# Substitutions in a minibinder against a Bacillales PPC domain-containing protein

The target is a PPC domain-containing protein from Bacillales.

Target sequence: MEKNNRIWSTEGTSKRMIAVRVLPGSDAVQGLIDACQKHGIKAGGIASMIGSFQNAQFMCIEPDPTSKTGASFTGKMDVEGPVELLSGQGLICDQDGDIFIHLHAVMVDKNQKVFGGHIERGYCTVLNTLEVIIVEGEDMILSRENDSETGFIQTVPKSTI

Starting minibinder: QKTPEERERKRRFYAAMDAAQAKLNRLLEEVEAAGGPDTAEEEARILRESGEEKRRIRKKYPQ

Predicted starting complex, target first:
Amino acid sequence: MEKNNRIWSTEGTSKRMIAVRVLPGSDAVQGLIDACQKHGIKAGGIASMIGSFQNAQFMCIEPDPTSKTGASFTGKMDVEGPVELLSGQGLICDQDGDIFIHLHAVMVDKNQKVFGGHIERGYCTVLNTLEVIIVEGEDMILSRENDSETGFIQTVPKSTI
Amino acid sequence: QKTPEERERKRRFYAAMDAAQAKLNRLLEEVEAAGGPDTAEEEARILRESGEEKRRIRKKYPQ
């Protein structure tokens, strides 16, 4: 083989910062997708994300000897709310031409149990508020693609110039 | 996605949640546009019922 590159990266420039509040009753991830669409943001990162949810669903990782890496996502886990969203982190990605927010969150319930994982559309409904700062990346796209080494969809950073 | 059945359940979950969200958005827009003295009470009811609908969807598609 030609090259054996163990880091895939691209350089871009931080462009805009948008502040977003997703209102009570709305889906957390869909709200962020809507905000990115409204502002024309196609690539970026979540700089800050806090709030509260009516409920929480998420997936984690577990051992799986049938996968290429020996691990895979759990089924969906479900926690009855209310919960505090202590921290959300994510990337604004492109998956087949659509915005995909690759999002992980840490949450706590009334019993001080801390939990979290991977969050998708439909998983979390905003209770009081979801408040987010998103930084737009220029000259880059974060592409969600099948990755032969892991057997899962993973993010591939690419230049748009 | 592990199996065709798991992929289909995920697709149905997304479709149901998307429809519930679109319904919520439409109902809130209608109440805001109508503007009556009971707007706040109507919005609270719509939010409560939407939350119950979404909870039922999540129970229907636990995996």

Every structure and every effect on binding described here was computed, and none was measured.

## Step 1: Lys2Arg

Lys2, in the binder's N-terminal loop, formed a salt bridge with the target's Asp64. Replacing it with arginine was predicted to be harmless but no improvement, so the starting design was kept. Arg2 only grazed the target's Met59, and binder Tyr14 stopped packing against target Arg121. The lost salt bridge had probably contributed little, as is common at a flexible chain end.

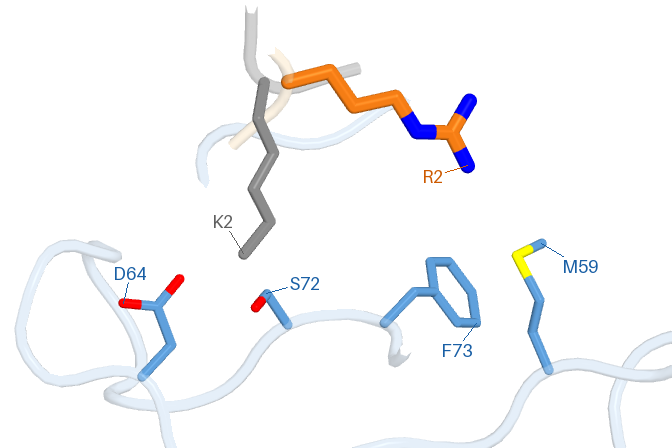
Lys2Arg near target Met59, Asp64, Ser72 and Phe73, with the old side chain in gray, the new one in orange and target residues in blue. Only one of the repeated predictions is pictured each time, with dashes for its possible hydrogen bonds; the description keeps to bonds found in a majority of the models.

## Step 2: Arg58Gln

Arg58, in the binder's second helix, lay against target Asn55 and Gln57 and hydrogen-bonded to Asn55, Thr125 and the backbone of Gly122. With glutamine here, predicted affinity increased greatly, and the variant became the best design so far.

Gln58 still packed against Gln57 and now bonded to the backbone of both Gly122 and Tyr123. One turn away, binder Arg55 settled against target Asn55 and formed salt bridges with Asp78 and Glu80. A shorter, neutral amide can both donate and accept hydrogen bonds, which may suit this stretch of backbone while leaving room for Arg55.

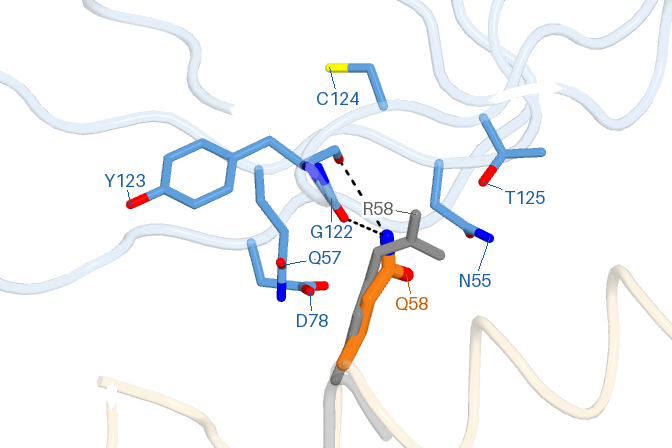
Arg58Gln with target Asn55, Gln57, Asp78, Gly122, Tyr123, Cys124 and Thr125.

## Step 3: Tyr14Arg and Arg55Phe

Tyr14, in the first helix, hydrogen-bonded to target Glu120 and packed against Arg121, while binder Arg55 paired with target Asp78 and Glu80. The double variant was predicted to bind far worse than the best design so far and was dropped.

It had no reliable pose, so new contacts could not be assigned. Arginine at 14 might be repelled by Arg121, and phenylalanine at 55 offers the acidic residues neither charge nor a hydrogen bond. The effects could not be separated.

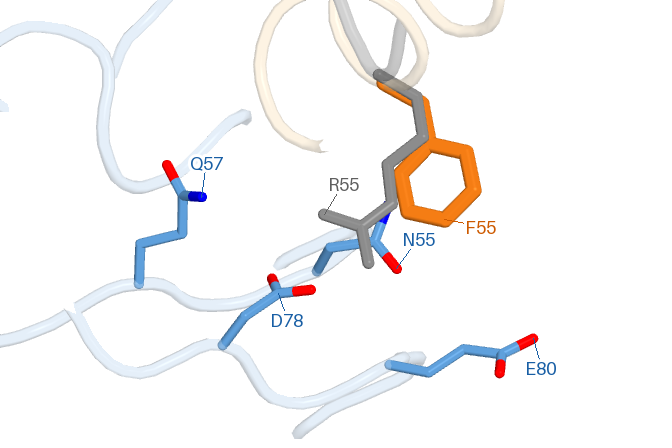
Arg55Phe with target Asn55, Gln57, Asp78 and Glu80.

## Step 4: Arg55Asp and Gln63Thr

This step reversed the charge of binder Arg55, the partner of target Asp78 and Glu80, and changed the C-terminal Gln63, which only brushed target Lys76. Together the substitutions were expected to reduce affinity sharply, and neither was kept.

Asp55 hydrogen-bonded to target Asn55, but the salt bridges were gone. Thr63 packed against Gly75 and Lys76 and bonded to the Lys76 backbone. A carboxylate facing an acidic patch is the likelier cause of the loss, although neither substitution was tested alone.

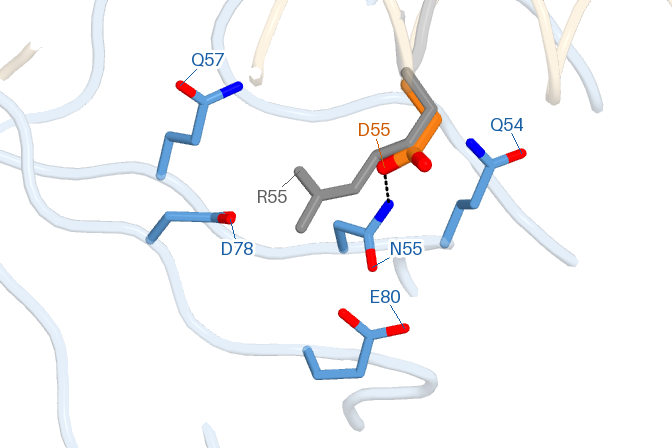
Arg55Asp with target Gln54, Asn55, Gln57, Asp78 and Glu80.

## Step 5: Asp18Thr

Asp18, in the first helix, formed a salt bridge with target Arg121. Threonine in its place was predicted to be very harmful and was rejected. The variant could not be placed on the target with confidence. Threonine lacks the charge needed to pair with Arg121, and its branched side chain is less favorable in a helix, so either could have contributed.

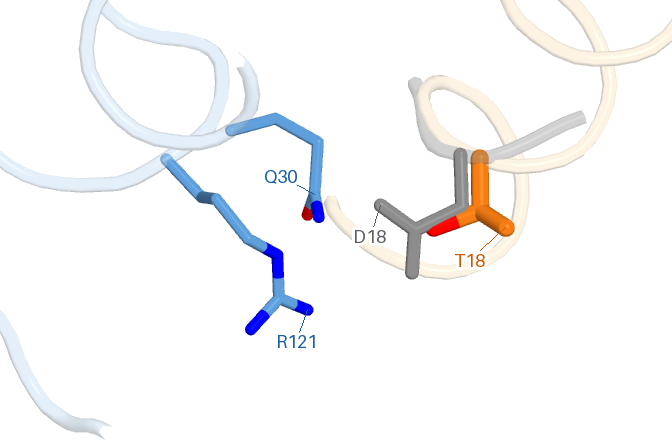
Asp18Thr, laid onto the earlier design's pose, with target Gln30 and Arg121.

## Step 6: Phe13Ser

Phe13, also in the first helix, rested against target Gly122 and Tyr123. Predicted affinity decreased steeply with serine, and phenylalanine stayed. No dependable pose emerged. Because glycine has no side chain, a flat ring can lie close against the target there, and a small polar serine presumably could not cover that surface.

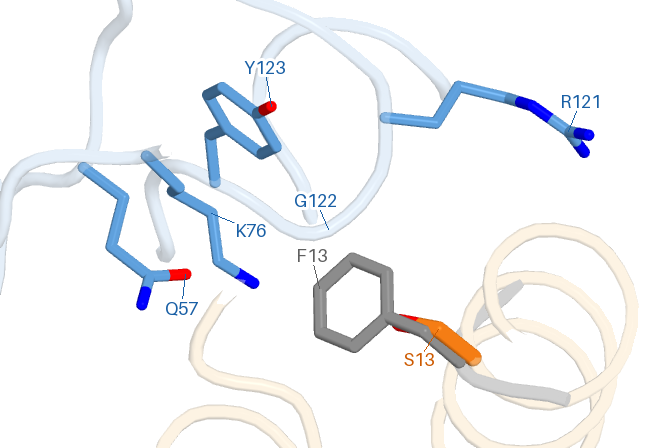
Phe13Ser with target Gln57, Lys76, Arg121, Gly122 and Tyr123.

## Step 7: Leu47Asp

Leu47, in the second helix, made only glancing contact with target Pro24 and Gly25. The aspartate variant was predicted to bind much worse and was discarded. Its pose was uncertain, and such light original contacts do not explain so large an effect. A short, negative side chain may sit poorly beside the loop's backbone carbonyls, or it may weaken the binder's helix.

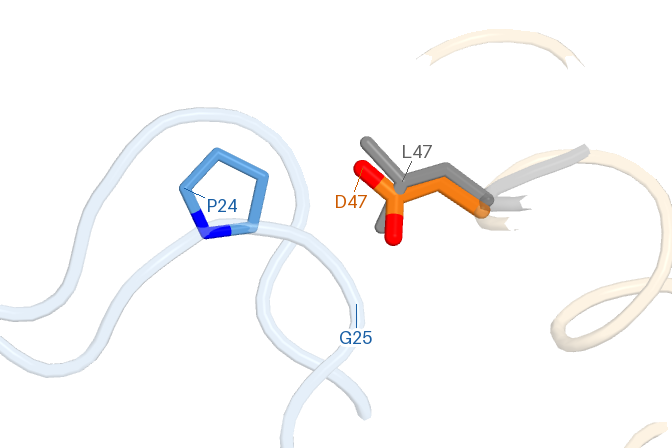
Leu47Asp, laid onto the earlier design's pose, with target Pro24 and Gly25.

## Step 8: Arg55Tyr

Binder Arg55, which packed against target Asn55 and bridged to Asp78 and Glu80, was next changed on its own. Tyrosine left predicted affinity essentially unchanged, so arginine was retained.

Tyr55 lay against all of the same target residues and hydrogen-bonded to Asp78, while some polar contacts elsewhere rearranged. Positive charge therefore seemed dispensable if a large side chain could cover the patch and donate a hydrogen bond. The phenylalanine of step 3 and the aspartate of step 4 could not do both, though each came with a second substitution.

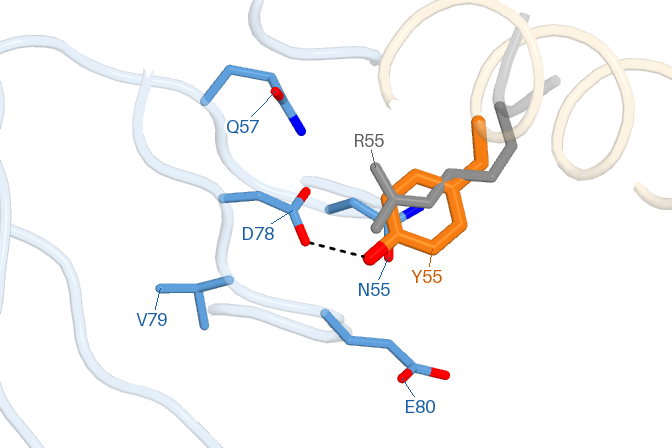
Arg55Tyr with target Asn55, Gln57, Asp78, Val79 and Glu80.

## Step 9: Lys54Arg

Lys54, in the binder's second helix, donated a hydrogen bond to the backbone of target Gly25. Arginine was predicted to be harmless, with no clear benefit, and was not carried forward. Arg54 kept that bond and added packing against target Thr125. Either long, basic side chain apparently served the purpose.

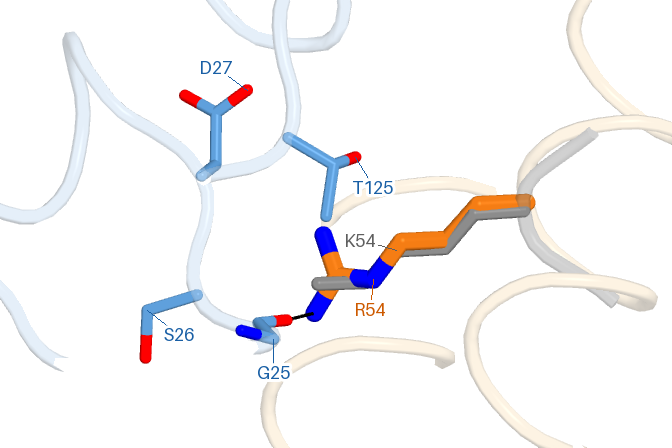
Lys54Arg with target Gly25, Ser26, Asp27 and Thr125.

## Step 10: Gln21Glu

Gln21, in the first helix, packed against target Ser26 and hydrogen-bonded to it and to the backbone of Asp27. Glutamate was expected to enhance affinity, and this variant became the best design so far.

Glu21 lost the bond to Ser26, kept the one to the Asp27 backbone and packed against both residues. Elsewhere, the backbone of binder Gly51 bonded to target Gln54, and binder Gln58 bonded to target Asn55. A carboxylate is a strong acceptor for a backbone NH, which may have outweighed its nearness to the acidic Asp27 side chain.

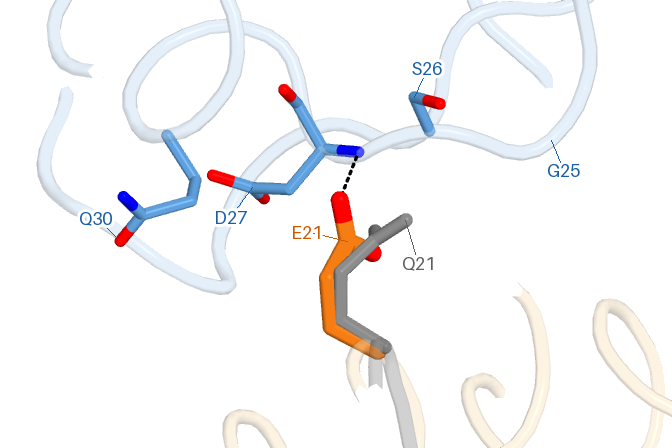
Gln21Glu with target Gly25, Ser26, Asp27 and Gln30.

## Step 11: Tyr14His and Glu21Lys

Binder Tyr14 contacted target Glu120 and Arg121, and binder Glu21 lay against target Ser26 and Asp27. Changing both was predicted to be severely harmful, so the pair was set aside.

The model gave no trustworthy pose. Histidine may be too short to reach Glu120 as the tyrosine hydroxyl did, and a lysine side chain cannot accept a hydrogen bond from the Asp27 backbone. Either or both could have been responsible.

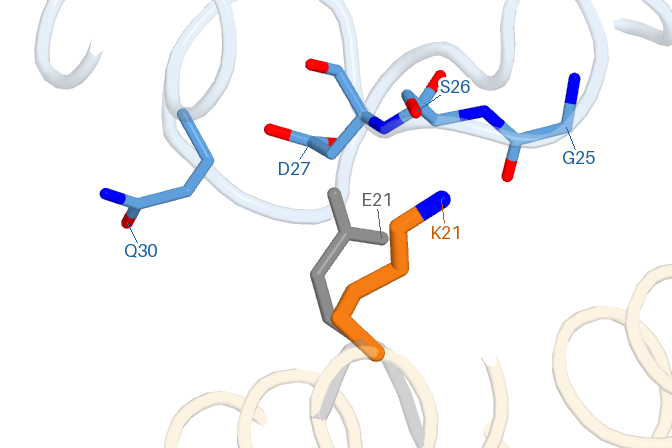
Glu21Lys, laid onto the earlier design's pose, with target Gly25, Ser26, Asp27 and Gln30.

## Step 12: Gln1Asn and Leu47Arg

Binder Gln1 had no lasting contact with the target, and Leu47 merely skimmed target Pro24 and Gly25. The double variant was predicted to bind better and took over as the best design so far.

Asn1 also stayed clear of the target. Arg47 packed against Leu23 and Pro24 and hydrogen-bonded to the Pro24 backbone, and binder Ser50 gained a bond to the Gly25 backbone. Binder Glu21 lost its packing on Ser26 and Asp27 and came near the like-charged Asp34 of the target.

The contacts point toward Arg47, although it was never tested alone. A long hydrogen-bond donor plausibly suits exposed carbonyls, which would also fit the predicted loss with aspartate in step 7.

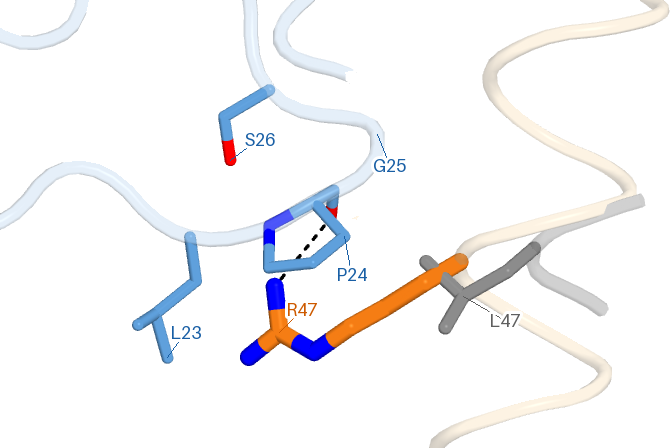
Leu47Arg with target Leu23, Pro24, Gly25 and Ser26.

## Step 13: Gly51Ala

Gly51, in the second helix, hydrogen-bonded through its backbone to target Gln54. Alanine made no appreciable difference to predicted affinity and was not adopted. Ala51 preserved the bond, which needs no side chain. Binder Glu21 regained its packing, while binder Lys10 lost its salt bridge to target Glu120 and Ser50 its bond to Gly25, changes that may have roughly cancelled.

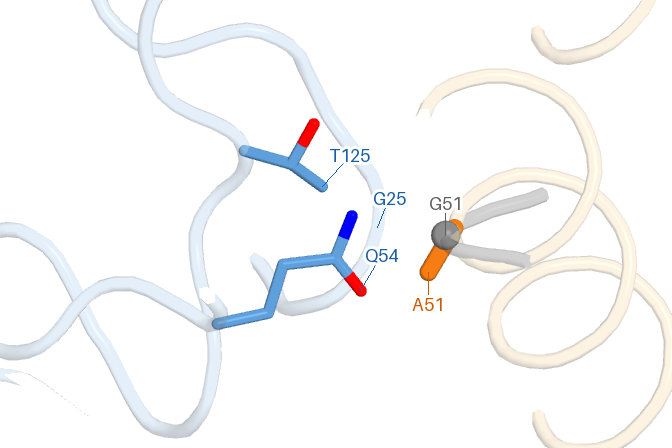
Gly51Ala with target Gly25, Gln54 and Thr125.

## Step 14: Tyr61Leu

Tyr61, in the binder's C-terminal loop, made a backbone hydrogen bond to target Lys76. With leucine, predicted affinity decreased markedly, and tyrosine was kept.

Leu61 hardly reached Lys76, and binder Ser50, Gly51 and Gln58 lost their bonds to target Gly25, Gln54 and Asn55, respectively. Since leucine has the same backbone, the effect was probably indirect: the ring may have helped position the loop and the helix before it.

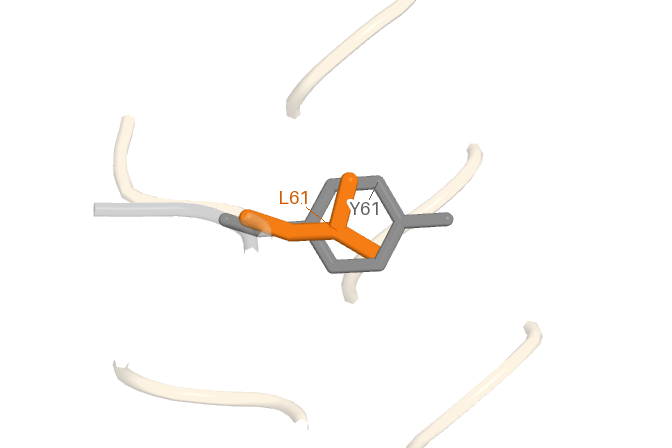
Tyr61Leu, with no target residue close enough to be drawn.

## Step 15: Phe13Ser

The substitution from step 6 was repeated in the current design, where Phe13 still packed against target Gly122 and Tyr123. It was again expected to reduce affinity greatly and was rejected.

This time a pose was available, in which Ser13 made no persistent contact with the target. Binder Tyr14 lost its hydrogen bond to Glu120, and binder Glu21 bonded to Ser26 instead of the Asp27 backbone. The phenyl ring thus seemed to seat the first helix for its neighbors as well.

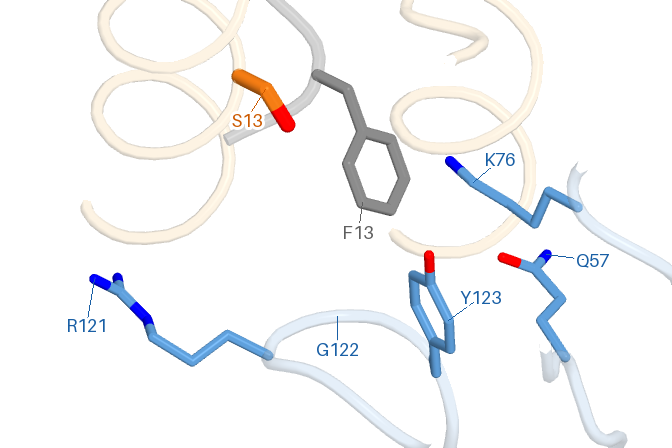
Phe13Ser with target Gln57, Lys76, Arg121, Gly122 and Tyr123.

## Step 16: Lys54Arg and Lys59Glu

In the binder's second helix, Lys54 bonded to the backbone of target Gly25, and Lys59 lightly touched target Glu80. This combination was predicted to bind worse and was not kept.

Arg54 made the same contacts as in step 9, whereas Glu59 had no stable partner. Binder Glu21 and Gln58 lost their bonds to the Asp27 backbone and Gln57, respectively. Lys54Arg alone had been predicted to be harmless, albeit in an earlier design, so repulsion between Glu59 and Glu80 is the likelier explanation.

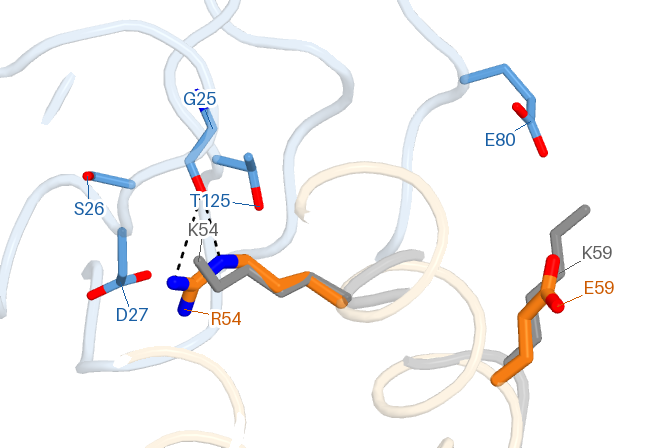
Lys54Arg and Lys59Glu with target Gly25, Ser26, Asp27, Glu80 and Thr125.

## The final design

The best design overall came from step 12 and carried Gln1Asn, Gln21Glu, Leu47Arg and Arg58Gln. It was predicted to bind far better than the starting design, with a confidently modelled interface.

Final minibinder: NKTPEERERKRRFYAAMDAAEAKLNRLLEEVEAAGGPDTAEEEARIRRESGEEKRRIQKKYPQ

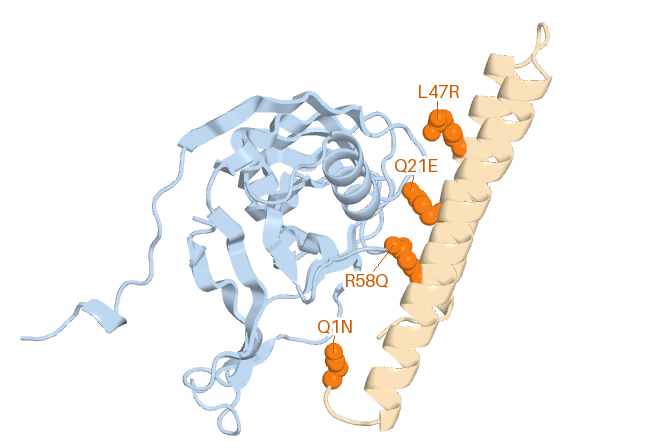
The final complex, with the target in pale blue, the binder in pale orange and the side chains that differ from the start as orange spheres.

## What this target wants from a binder

On the binder's first helix, the predictions favor an aromatic ring at 13 against target Gly122 and Tyr123, aspartate at 18 for Arg121, and glutamate at 21 for the Asp27 backbone. Tyrosine at 14, contacting Glu120 and Arg121, also looks worth keeping, though it was replaced only in double variants.

On the second helix, they favor hydrogen bonds to the target's exposed loop backbone. Glutamine at 58, facing Gly122 and Tyr123, gave the largest predicted gain. Lysine or arginine at 54 suits Gly25, and arginine at 47 probably suits Pro24. Position 55 takes arginine or tyrosine against Asp78 and Glu80, and 51 accepts glycine or alanine. Beyond the helix, tyrosine is preferred at 61.

The predictions argue against serine at 13, threonine at 18, aspartate at 47 and leucine at 61. With less certainty, they also disfavor acidic side chains at 55 and 59, near the target's acidic patch.